Student: I want to understand which surface of acyl carrier protein, from an Acidimicrobiia bacterium, a nanobody covers, and what suits it.
Target sequence: MKTLTNEAANAIVVEAICAVAPDTANELAGIGLDQDVFQALELDSMDHVNVITRIWEETGIEIAERDYGRLRTLDSLTTFLISAMGSGSERPKSV
Starting nanobody: EVQLVESGGGLVQPGGSLRLSCTASGMSSRLSVMGWYRQAPGNQRELAATILNGAFPGYADSVKGRFTISRDKNTVYLQMNSLKPEDTAVYYCHLFRFLRGGGAEDYWGQGTQVTVSS

Predicted complex (target, then binder):
């Protein structure tokens, strides 16, 4: 039962965006957690894929293509990572 | 095998300062999160601060502006200023790391007591 905190998950997402688009780092602080961060930073679909790819390279967490459209905010990416760590590496206990 | 060794706890008066340190042995250079959790008597263990590698710190609201986390390679530090009686707890060093083949591991230190009392 591994726990990825909200703070750590958010840091992973922010690091990935800064790695893909280093000139956006100052703008990131002003973007709301429920705001489309790719639209706000004027990042295109390739930048979005590159962010997802970096997250996968750093964490081993794959994001399925069907989920790309709903994973466009800091909140949604953070929540997705936390959920994936809870389900991706261990079999849940049955009742 | 990863082991975490903590130090720096103690007894201080309100308004005082302490600096905790924790060194992880047996680490690889893969992405990792180190941090500090705390547990007061009768409570659940709660996050105080985290740091991704050597950058991107995160703090619980209750400690923001008073605590500063930093990290040098495999050693994490927690500078605790303006300490209050409610900061009294056992502080645990925590390491969370991702594995090359997928999955993650976490490790905990033995805990160090911090007591803030007038």
What does the binder sit on?

Tutor: Mostly one helix face. Target Glu7, Ala8, Ala11, Ile12 and Glu15 line it, with Lys2, Thr3, Leu4 and Thr5 on one side and Glu58, Thr59 and Met85 nearby. It is a greasy strip edged with acid. On the binder, Leu31 and Val33 (CDR1), Leu52 and Phe56 (CDR2), Phe96 and Phe98 (CDR3) and framework Leu47 cover it. Residues are counted straight along each chain. Everything here, structures and outcomes alike, is computed rather than measured, and may be mistaken.

Student: First step: G58S in CDR2, with G103Y and A104V in CDR3. Gly58 only grazes target Glu7, Gly103 has no lasting contact, and Ala104 brushes target Lys2 and Met85. Can you please tell me, is this variant better, worse, or the same as the running best for binding the target?

Tutor: Worse, by prediction, so the start remains the running best. The model gives no trustworthy placement for the new side chains. All three swaps add bulk, so crowding is a possible reason, but they can't be separated.

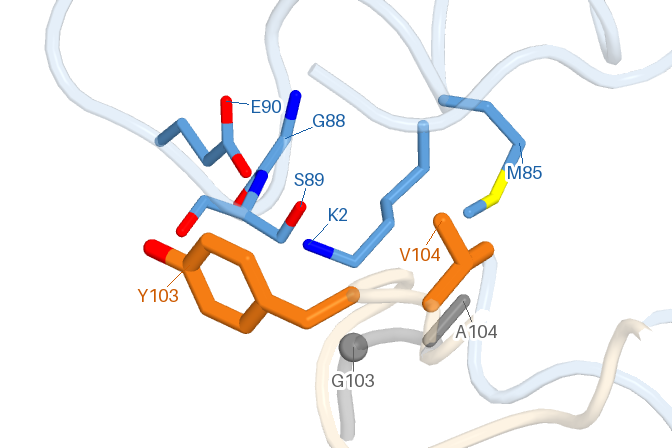
Binder swaps A104V and G103Y, old side chains gray and new ones orange, near target Lys2, Met85, Gly88, Ser89 and Glu90 in blue. In every panel, a dashed line is a polar contact in that particular model; the text goes by what most predictions agree on, which may be fewer bonds.

Student: Next, V33I in CDR1 and N53K in CDR2. Val33 lies against target Ala8; Asn53 touches nothing steadily. Suppose someone swapped in both. Would that be an upgrade for binding?

Tutor: Yes, a predicted upgrade, and both swaps carry forward. Ile33 now reaches target Ile12 as well as Ala8. Lys53 forms a salt bridge with target Glu15, despite target Arg54's like charge nearby. Binder Arg30 also gains a hydrogen bond to the backbone of target Glu58. Opposite charges meeting at Glu15 probably help, though the two swaps share the credit.

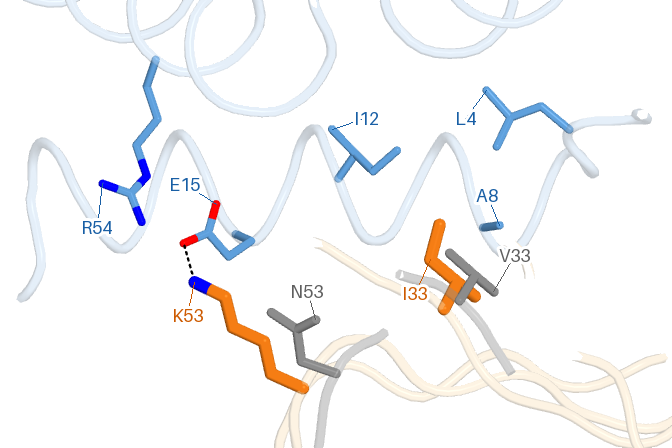
Binder swaps V33I and N53K beside target Leu4, Ala8, Ile12, Glu15 and Arg54.

Student: This step has I33L, K53N and, in CDR3, A104G. Ile33 holds target Ala8 and Ile12, Lys53 pairs with target Glu15, and Ala104 brushes target Lys2 and Met85. Were the binder to carry all three, how would it fare against the target relative to the running best?

Tutor: Likely far worse, so the running best stays. No new contacts can be read with confidence. Losing the positive charge opposite Glu15 may matter, but the swaps came together.

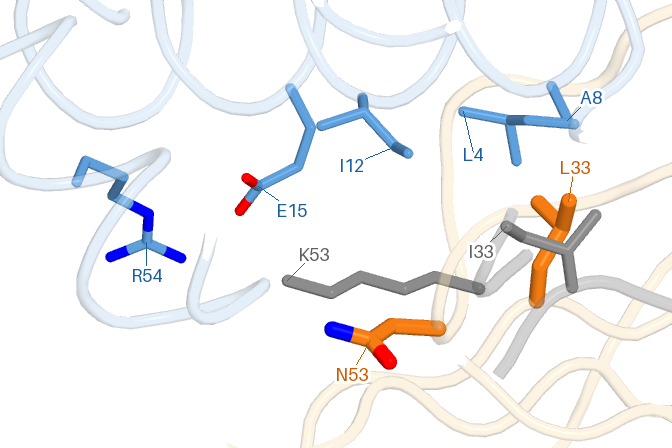
Binder swaps I33L and K53N beside target Leu4, Ala8, Ile12, Glu15 and Arg54.

Student: Now F56H in CDR2, with F98K and D106Q in CDR3. Phe56 covers target Ala11, Val14, Glu15 and Cys18; Phe98 covers target Ile12, Thr59 and Met85; Asp106 skims target Met1, Lys2 and Thr3. Is this variant a stronger binder than the running best?

Tutor: No, it is predicted to be much weaker, and nothing carries forward. The model can't settle the new side chains. A likely contributor is charged lysine replacing a greasy ring beside Ile12 and Met85, though its share is unknown.

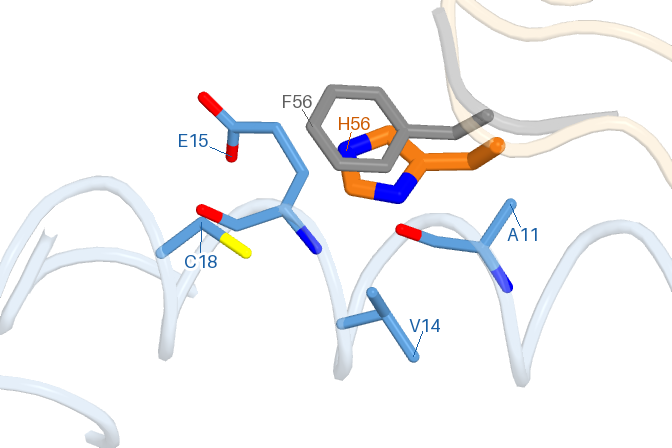
Binder swap F56H, laid onto the earlier pose, near target Ala11, Val14, Glu15 and Cys18.

Student: Same CDR2 position, another ring: F56W, with G58A and D106Y. The old contacts are as before: Phe56 on target Ala11, Val14, Glu15 and Cys18, Gly58 grazing target Glu7, and Asp106 skimming target Met1, Lys2 and Thr3. Evaluate the trio: better binder, worse binder, or equivalent?

Tutor: Worse binder, by prediction; the running best is unchanged. Trp56 keeps target Val14 and Glu15 but loses Ala11 and Cys18. Ala58 settles on target Glu7, Tyr106 lightly meets target Arg91, Pro92 and Lys93, and binder Leu47 loses target Thr5. Perhaps the larger tryptophan fits less well, but the blame is shared.

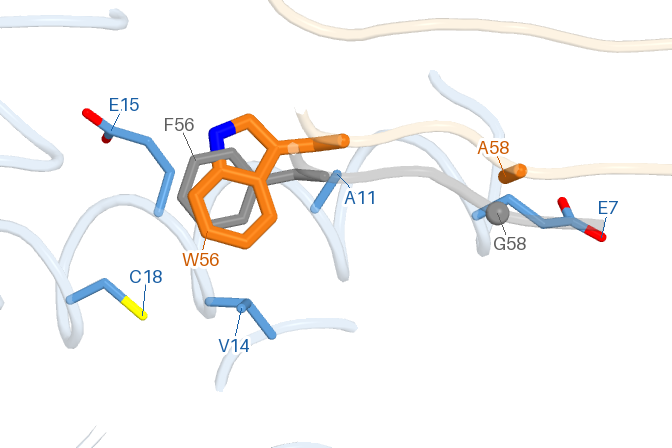
Binder swaps F56W and G58A near target Glu7, Ala11, Val14, Glu15 and Cys18.

Student: This step combines L31Y and I33V in CDR1 with F96W in CDR3. Leu31 sits on target Glu58, Ile33 on target Ala8 and Ile12, Phe96 on target Thr3 and Leu4. Is it correct to say that this variant outperforms the running best in binding the target?

Tutor: Correct, as predicted, and all three swaps carry forward. Tyr31 covers target Thr59 as well as Glu58. Trp96 spans target Lys2, Leu4 and Met85. Val33, however, only grazes Ala8, and Arg30's hydrogen bond disappears. The larger aromatic surfaces may outweigh those losses, but no single swap earns the credit.

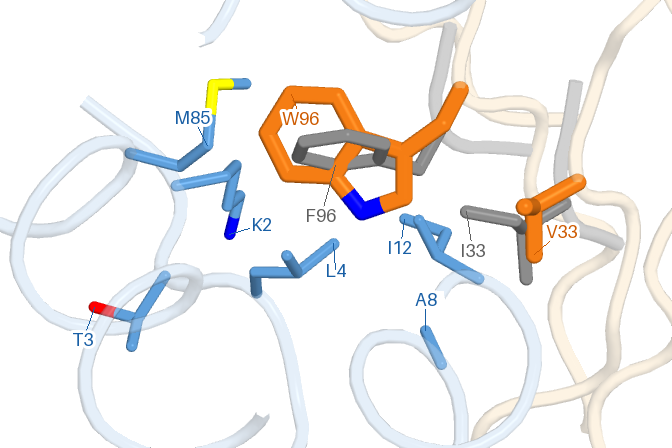
Binder swaps F96W and I33V near target Lys2, Thr3, Leu4, Ala8, Ile12 and Met85.

Student: Next come Y59L in CDR2 and G102Y in CDR3. Tyr59 lightly touches target Glu7, and Gly102 lightly touches target Gly60. Can you please tell me, is this better, worse, or the same as the running best for binding?

Tutor: Far worse, the model expects, so the running best holds. It offers no dependable contacts for either newcomer. Bulky tyrosine in place of glycine could disturb the loop, but Y59L may be at fault too.

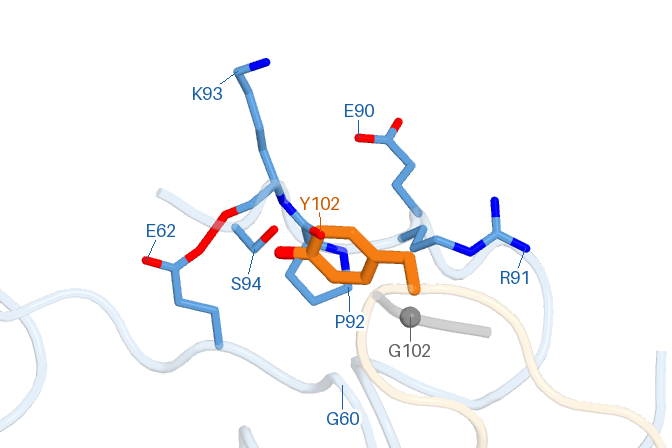
Binder swap G102Y, laid onto the earlier pose, near target Gly60, Glu62, Glu90, Arg91, Pro92, Lys93 and Ser94.

Student: Suppose someone swapped in F56Q in CDR2, plus R100D and D106G in CDR3. Phe56 rests on target Ala11, Val14, Glu15 and Cys18, Arg100 has no steady partner, and Asp106 grazes target Lys2. Would that be an upgrade for binding?

Tutor: No, a large predicted downgrade; nothing is kept. The new contacts are too uncertain to describe. Polar glutamine is probably a poor stand-in for phenylalanine over Ala11 and Val14, though three swaps changed at once.

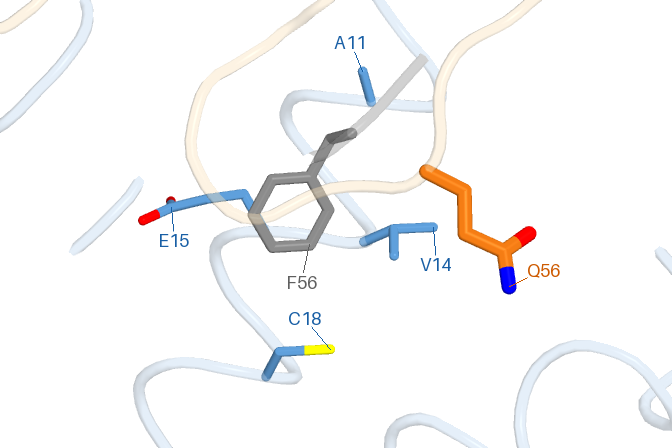
Binder swap F56Q, laid onto the earlier pose, near target Ala11, Val14, Glu15 and Cys18.

Student: This one has Y31L in CDR1, G58H in CDR2 and W96F in CDR3. Tyr31 covers target Glu58 and Thr59, Gly58 grazes target Glu7, and Trp96 covers target Lys2, Leu4 and Met85. Were the binder to carry them, how would it fare against the running best?

Tutor: Likely far worse, leaving the running best in place. Leu31 touches target Ile12 and Glu58, His58 rests on target Glu7, and Phe96 meets target Thr3 and Leu4. Val33 even sits more firmly on target Ala8. Less aromatic surface may hurt, but these contacts don't explain so large a drop.

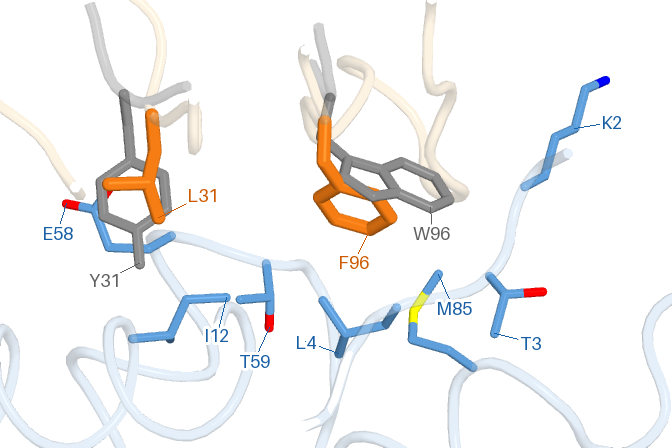
Binder swaps W96F and Y31L near target Lys2, Thr3, Leu4, Ile12, Glu58, Thr59 and Met85.

Student: Y31L and W96F again, now with D106E in CDR3. Tyr31 and Trp96 start from the same contacts, and Asp106 just grazes target Lys2. Is this variant a stronger binder than the running best?

Tutor: No, weaker, by prediction, and the running best stays. Leu31 keeps only target Glu58; Phe96 keeps target Leu4 and Met85. Glu106 gains firmer contact with target Lys2, Val33 with target Ala8, and Phe98 with target Leu4. Smaller side chains at 31 and 96 may cost more than those gains, but the swaps are not separated.

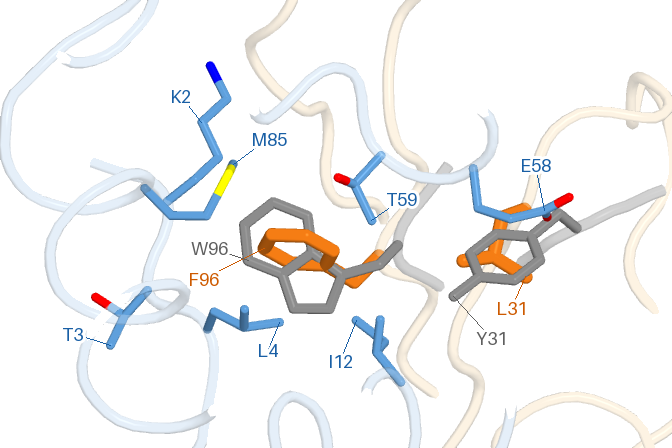
Binder swaps W96F and Y31L, in this second combination, near target Lys2, Thr3, Leu4, Ile12, Glu58, Thr59 and Met85.

Student: Now V33M in CDR1, L52V in CDR2 and F98W in CDR3. Val33 grazes target Ala8, Leu52 covers target Ala11, Ile12 and Glu15, and Phe98 covers target Ile12, Thr59 and Met85. Evaluate them: better binder, worse binder, or equivalent?

Tutor: A far worse binder, the prediction says, so none is adopted. No reliable arrangement emerges. All three replacements are greasy, so polarity isn't the issue; altered size or shape might be.

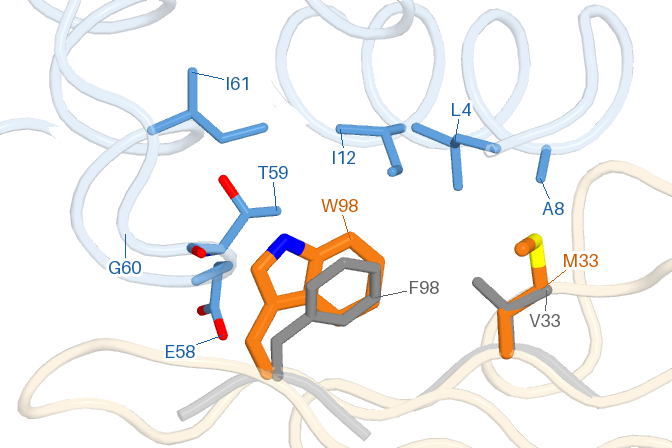
Binder swaps F98W and V33M, laid onto the earlier pose, near target Leu4, Ala8, Ile12, Glu58, Thr59, Gly60 and Ile61.

Student: Here is D106E alone, in CDR3, where Asp106 grazes target Lys2. Is it correct to say that this variant outperforms the running best in binding the target?

Tutor: Incorrect; it is predicted to underperform badly, and Asp106 stays. Glutamate keeps the negative charge but is longer, which may be the trouble. With no trustworthy placement, the contacts don't settle it.

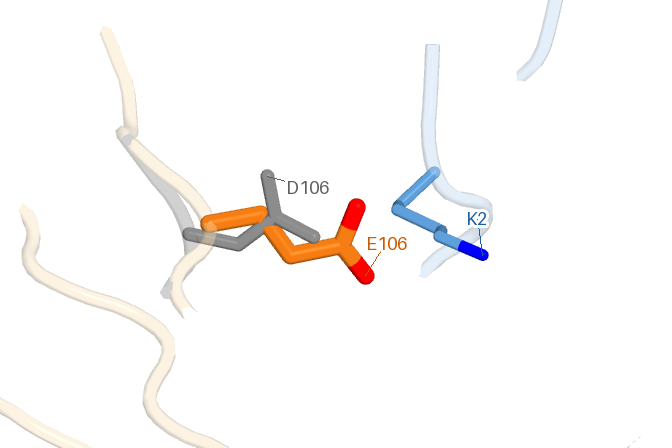
Binder swap D106E, laid onto the earlier pose, near target Lys2.

Student: Next are Y31V in CDR1, F98K and G101W in CDR3. Tyr31 covers target Glu58 and Thr59, Phe98 covers target Ile12, Thr59 and Met85, and Gly101 has no steady contact. Can you please tell me, better, worse, or the same as the running best?

Tutor: Much worse, by prediction; the running best is untouched. None of the new side chains is placed reliably. Lysine's charge again seems ill suited to the greasy patch under Phe98, but the other swaps could contribute.

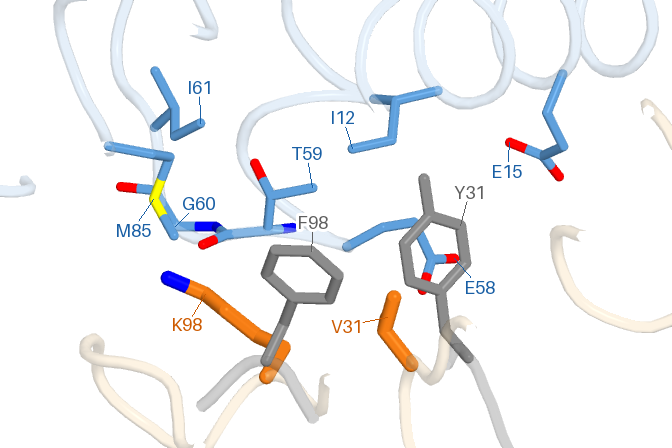
Binder swaps F98K and Y31V, laid onto the earlier pose, near target Ile12, Glu15, Glu58, Thr59, Gly60, Ile61 and Met85.

Student: Suppose someone swapped in Y31K by itself. Tyr31 sits on target Glu58 and Thr59, so a positive charge might like that acid. Would that be an upgrade for binding?

Tutor: No, a large predicted downgrade, and Tyr31 stays. The model can't place Lys31 confidently. Attraction to Glu58 apparently doesn't make up for losing the aromatic ring, though that is an inference.

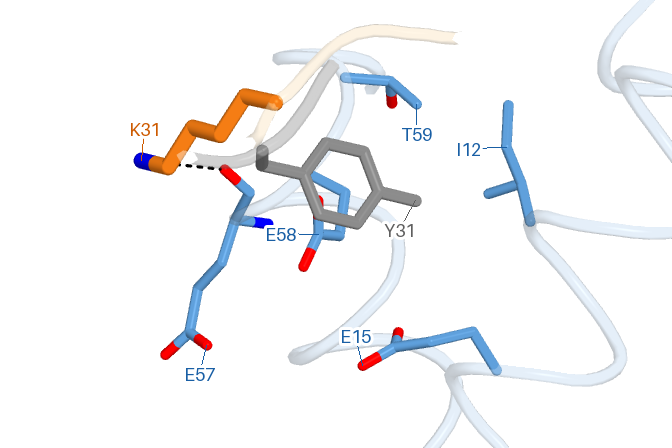
Binder swap Y31K near target Ile12, Glu15, Glu57, Glu58 and Thr59.

Student: Now V33I alone, in CDR1, where Val33 barely reaches target Ala8. Were the binder to carry it, how would it fare relative to the running best?

Tutor: Likely better, and Ile33 carries forward. It settles against target Ala8 and Ile12, while Phe56 loses target Ala11. The extra greasy bulk probably fills space better than valine, and here the swap stands alone.

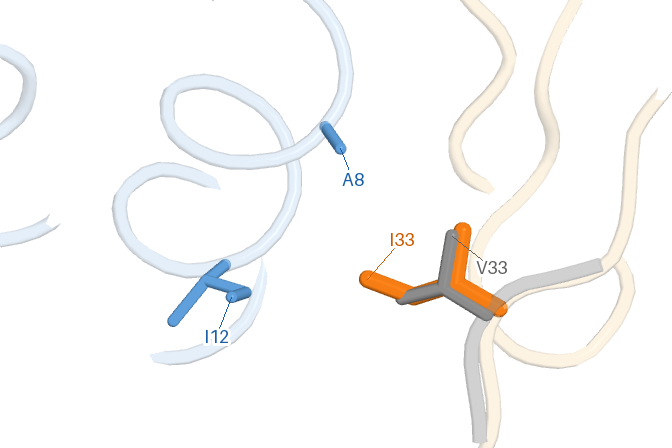
Binder swap V33I near target Ala8 and Ile12.

Student: K53N and G58H, both in CDR2. Lys53 has its salt bridge with target Glu15, and Gly58 grazes target Glu7. Is this variant a stronger binder than the running best?

Tutor: No, far weaker, by prediction; the running best remains. Asn53 finds no steady partner, while His58 sits on target Glu7. Tyr31 gains target Ile12 and Phe98 gains target Leu4, but Tyr37 and Leu47 lose target Thr5, and Leu52 loses target Ile12. The missing salt bridge is a plausible cause, though His58 can't be cleared.

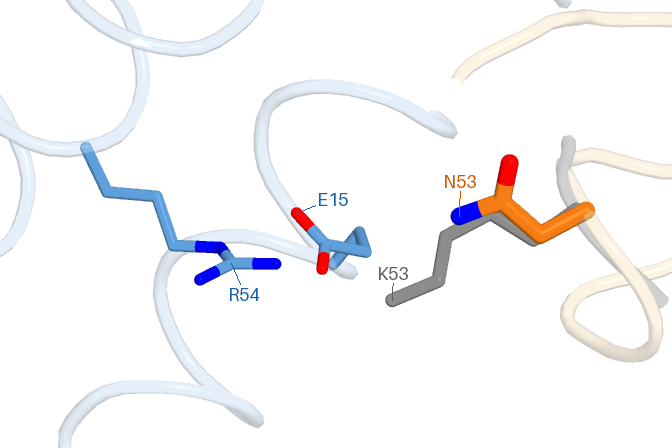
Binder swap K53N near target Glu15 and Arg54.

Student: Then I33L in CDR1, Y59F in CDR2 and G103S in CDR3. Ile33 holds target Ala8 and Ile12; Tyr59 grazes target Glu7; Gly103 grazes target Thr59. Evaluate the trio: better binder, worse binder, or equivalent?

Tutor: A far worse binder, as modelled, so nothing changes. The new contacts can't be trusted. Leucine is as greasy as isoleucine but shaped differently, which may matter; the contacts don't tell us.

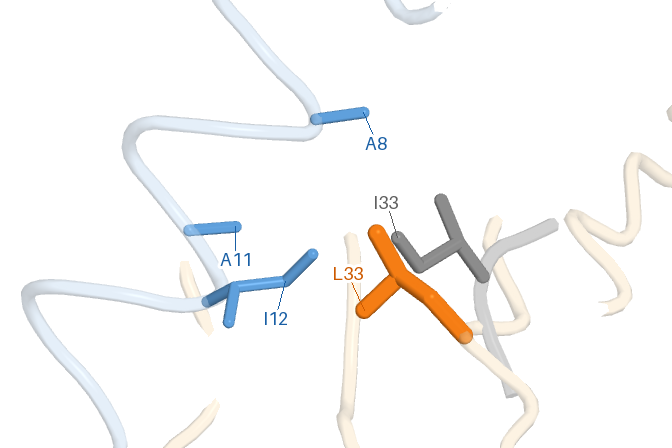
Binder swap I33L near target Ala8, Ala11 and Ile12.

Student: Y31W in CDR1 with L52R in CDR2. Tyr31 covers target Glu58 and Thr59; Leu52 covers target Ala11, Ile12 and Glu15. Is it correct to say that this variant outperforms the running best?

Tutor: Incorrect; it is predicted to fall far short, and neither swap is kept. No dependable pose appears. Charged arginine probably sits poorly against Ala11 and Ile12, but Trp31 may share the blame.

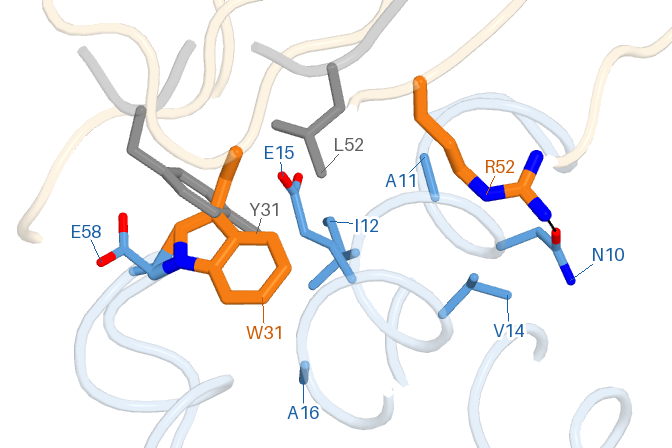
Binder swaps Y31W and L52R near target Asn10, Ala11, Ile12, Val14, Glu15, Ala16 and Glu58.

Student: Y31K returns, this time with F98W in CDR3. Tyr31 still covers target Glu58 and Thr59, and Phe98 covers target Thr59 and Met85. Can you please tell me, is this better, worse, or the same as the running best?

Tutor: Far worse, by prediction, so the running best stands. Neither new side chain is placed convincingly. Y31K alone already fared badly, so losing the tyrosine ring may suffice; F98W's own effect stays hidden.

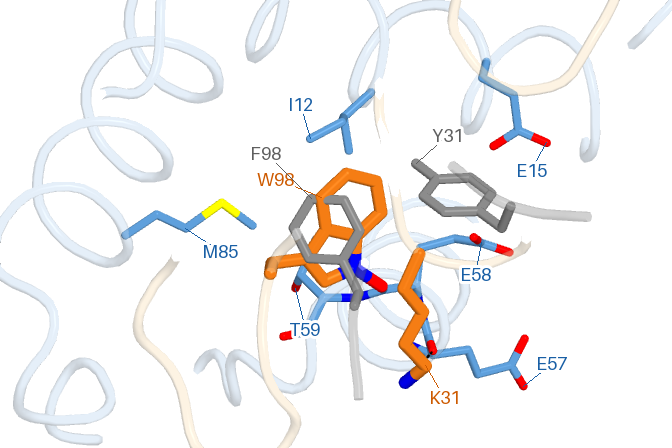
Binder swaps F98W and Y31K near target Ile12, Glu15, Glu57, Glu58, Thr59 and Met85.

Student: So where does the running best end up?

Tutor: It carries L31Y, V33I, N53K and F96W, and is predicted to bind far better than the start, with moderate confidence in its interface.
Final nanobody: EVQLVESGGGLVQPGGSLRLSCTASGMSSRYSIMGWYRQAPGNQRELAATILKGAFPGYADSVKGRFTISRDKNTVYLQMNSLKPEDTAVYYCHLWRFLRGGGAEDYWGQGTQVTVSS

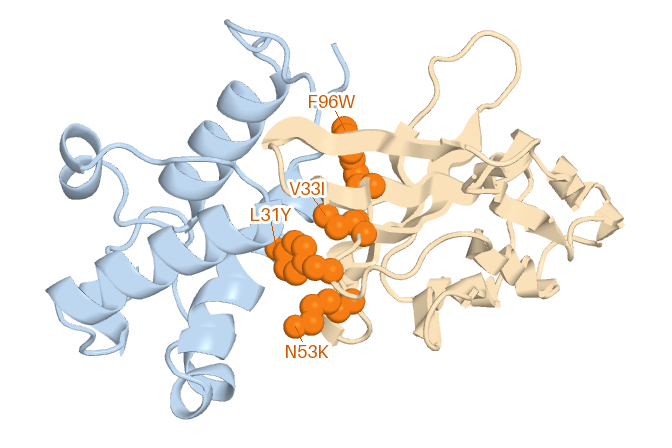
The whole final complex, target pale blue and binder pale orange, with the side chains that differ from the start as orange spheres.

Student: What, then, does this target want from a binder?

Tutor: The predictions favor a greasy core with one well-placed positive charge. At 33, isoleucine against target Ala8 and Ile12 has the clearest support, since it beat valine alone; leucine and methionine lost only in combinations. At 31, they favor tyrosine over target Glu58 and Thr59: lysine failed alone, while leucine, valine and tryptophan failed in company.

Lysine at 53 suits target Glu15, and both returns to asparagine lost, though always alongside other swaps. Tryptophan at 96, across target Lys2, Leu4 and Met85, looks preferable to phenylalanine, with the same doubt. Keep Leu52, Phe56 and Phe98 on the greasy surface; every replacement tried there lost, again in combinations.

At 106, keep aspartate near target Lys2, because even glutamate alone fared far worse. Be wary of polar or charged side chains over the greasy strip, and of added bulk at Gly58 and the small CDR3 residues 101 to 104, where the evidence is only from mixed steps.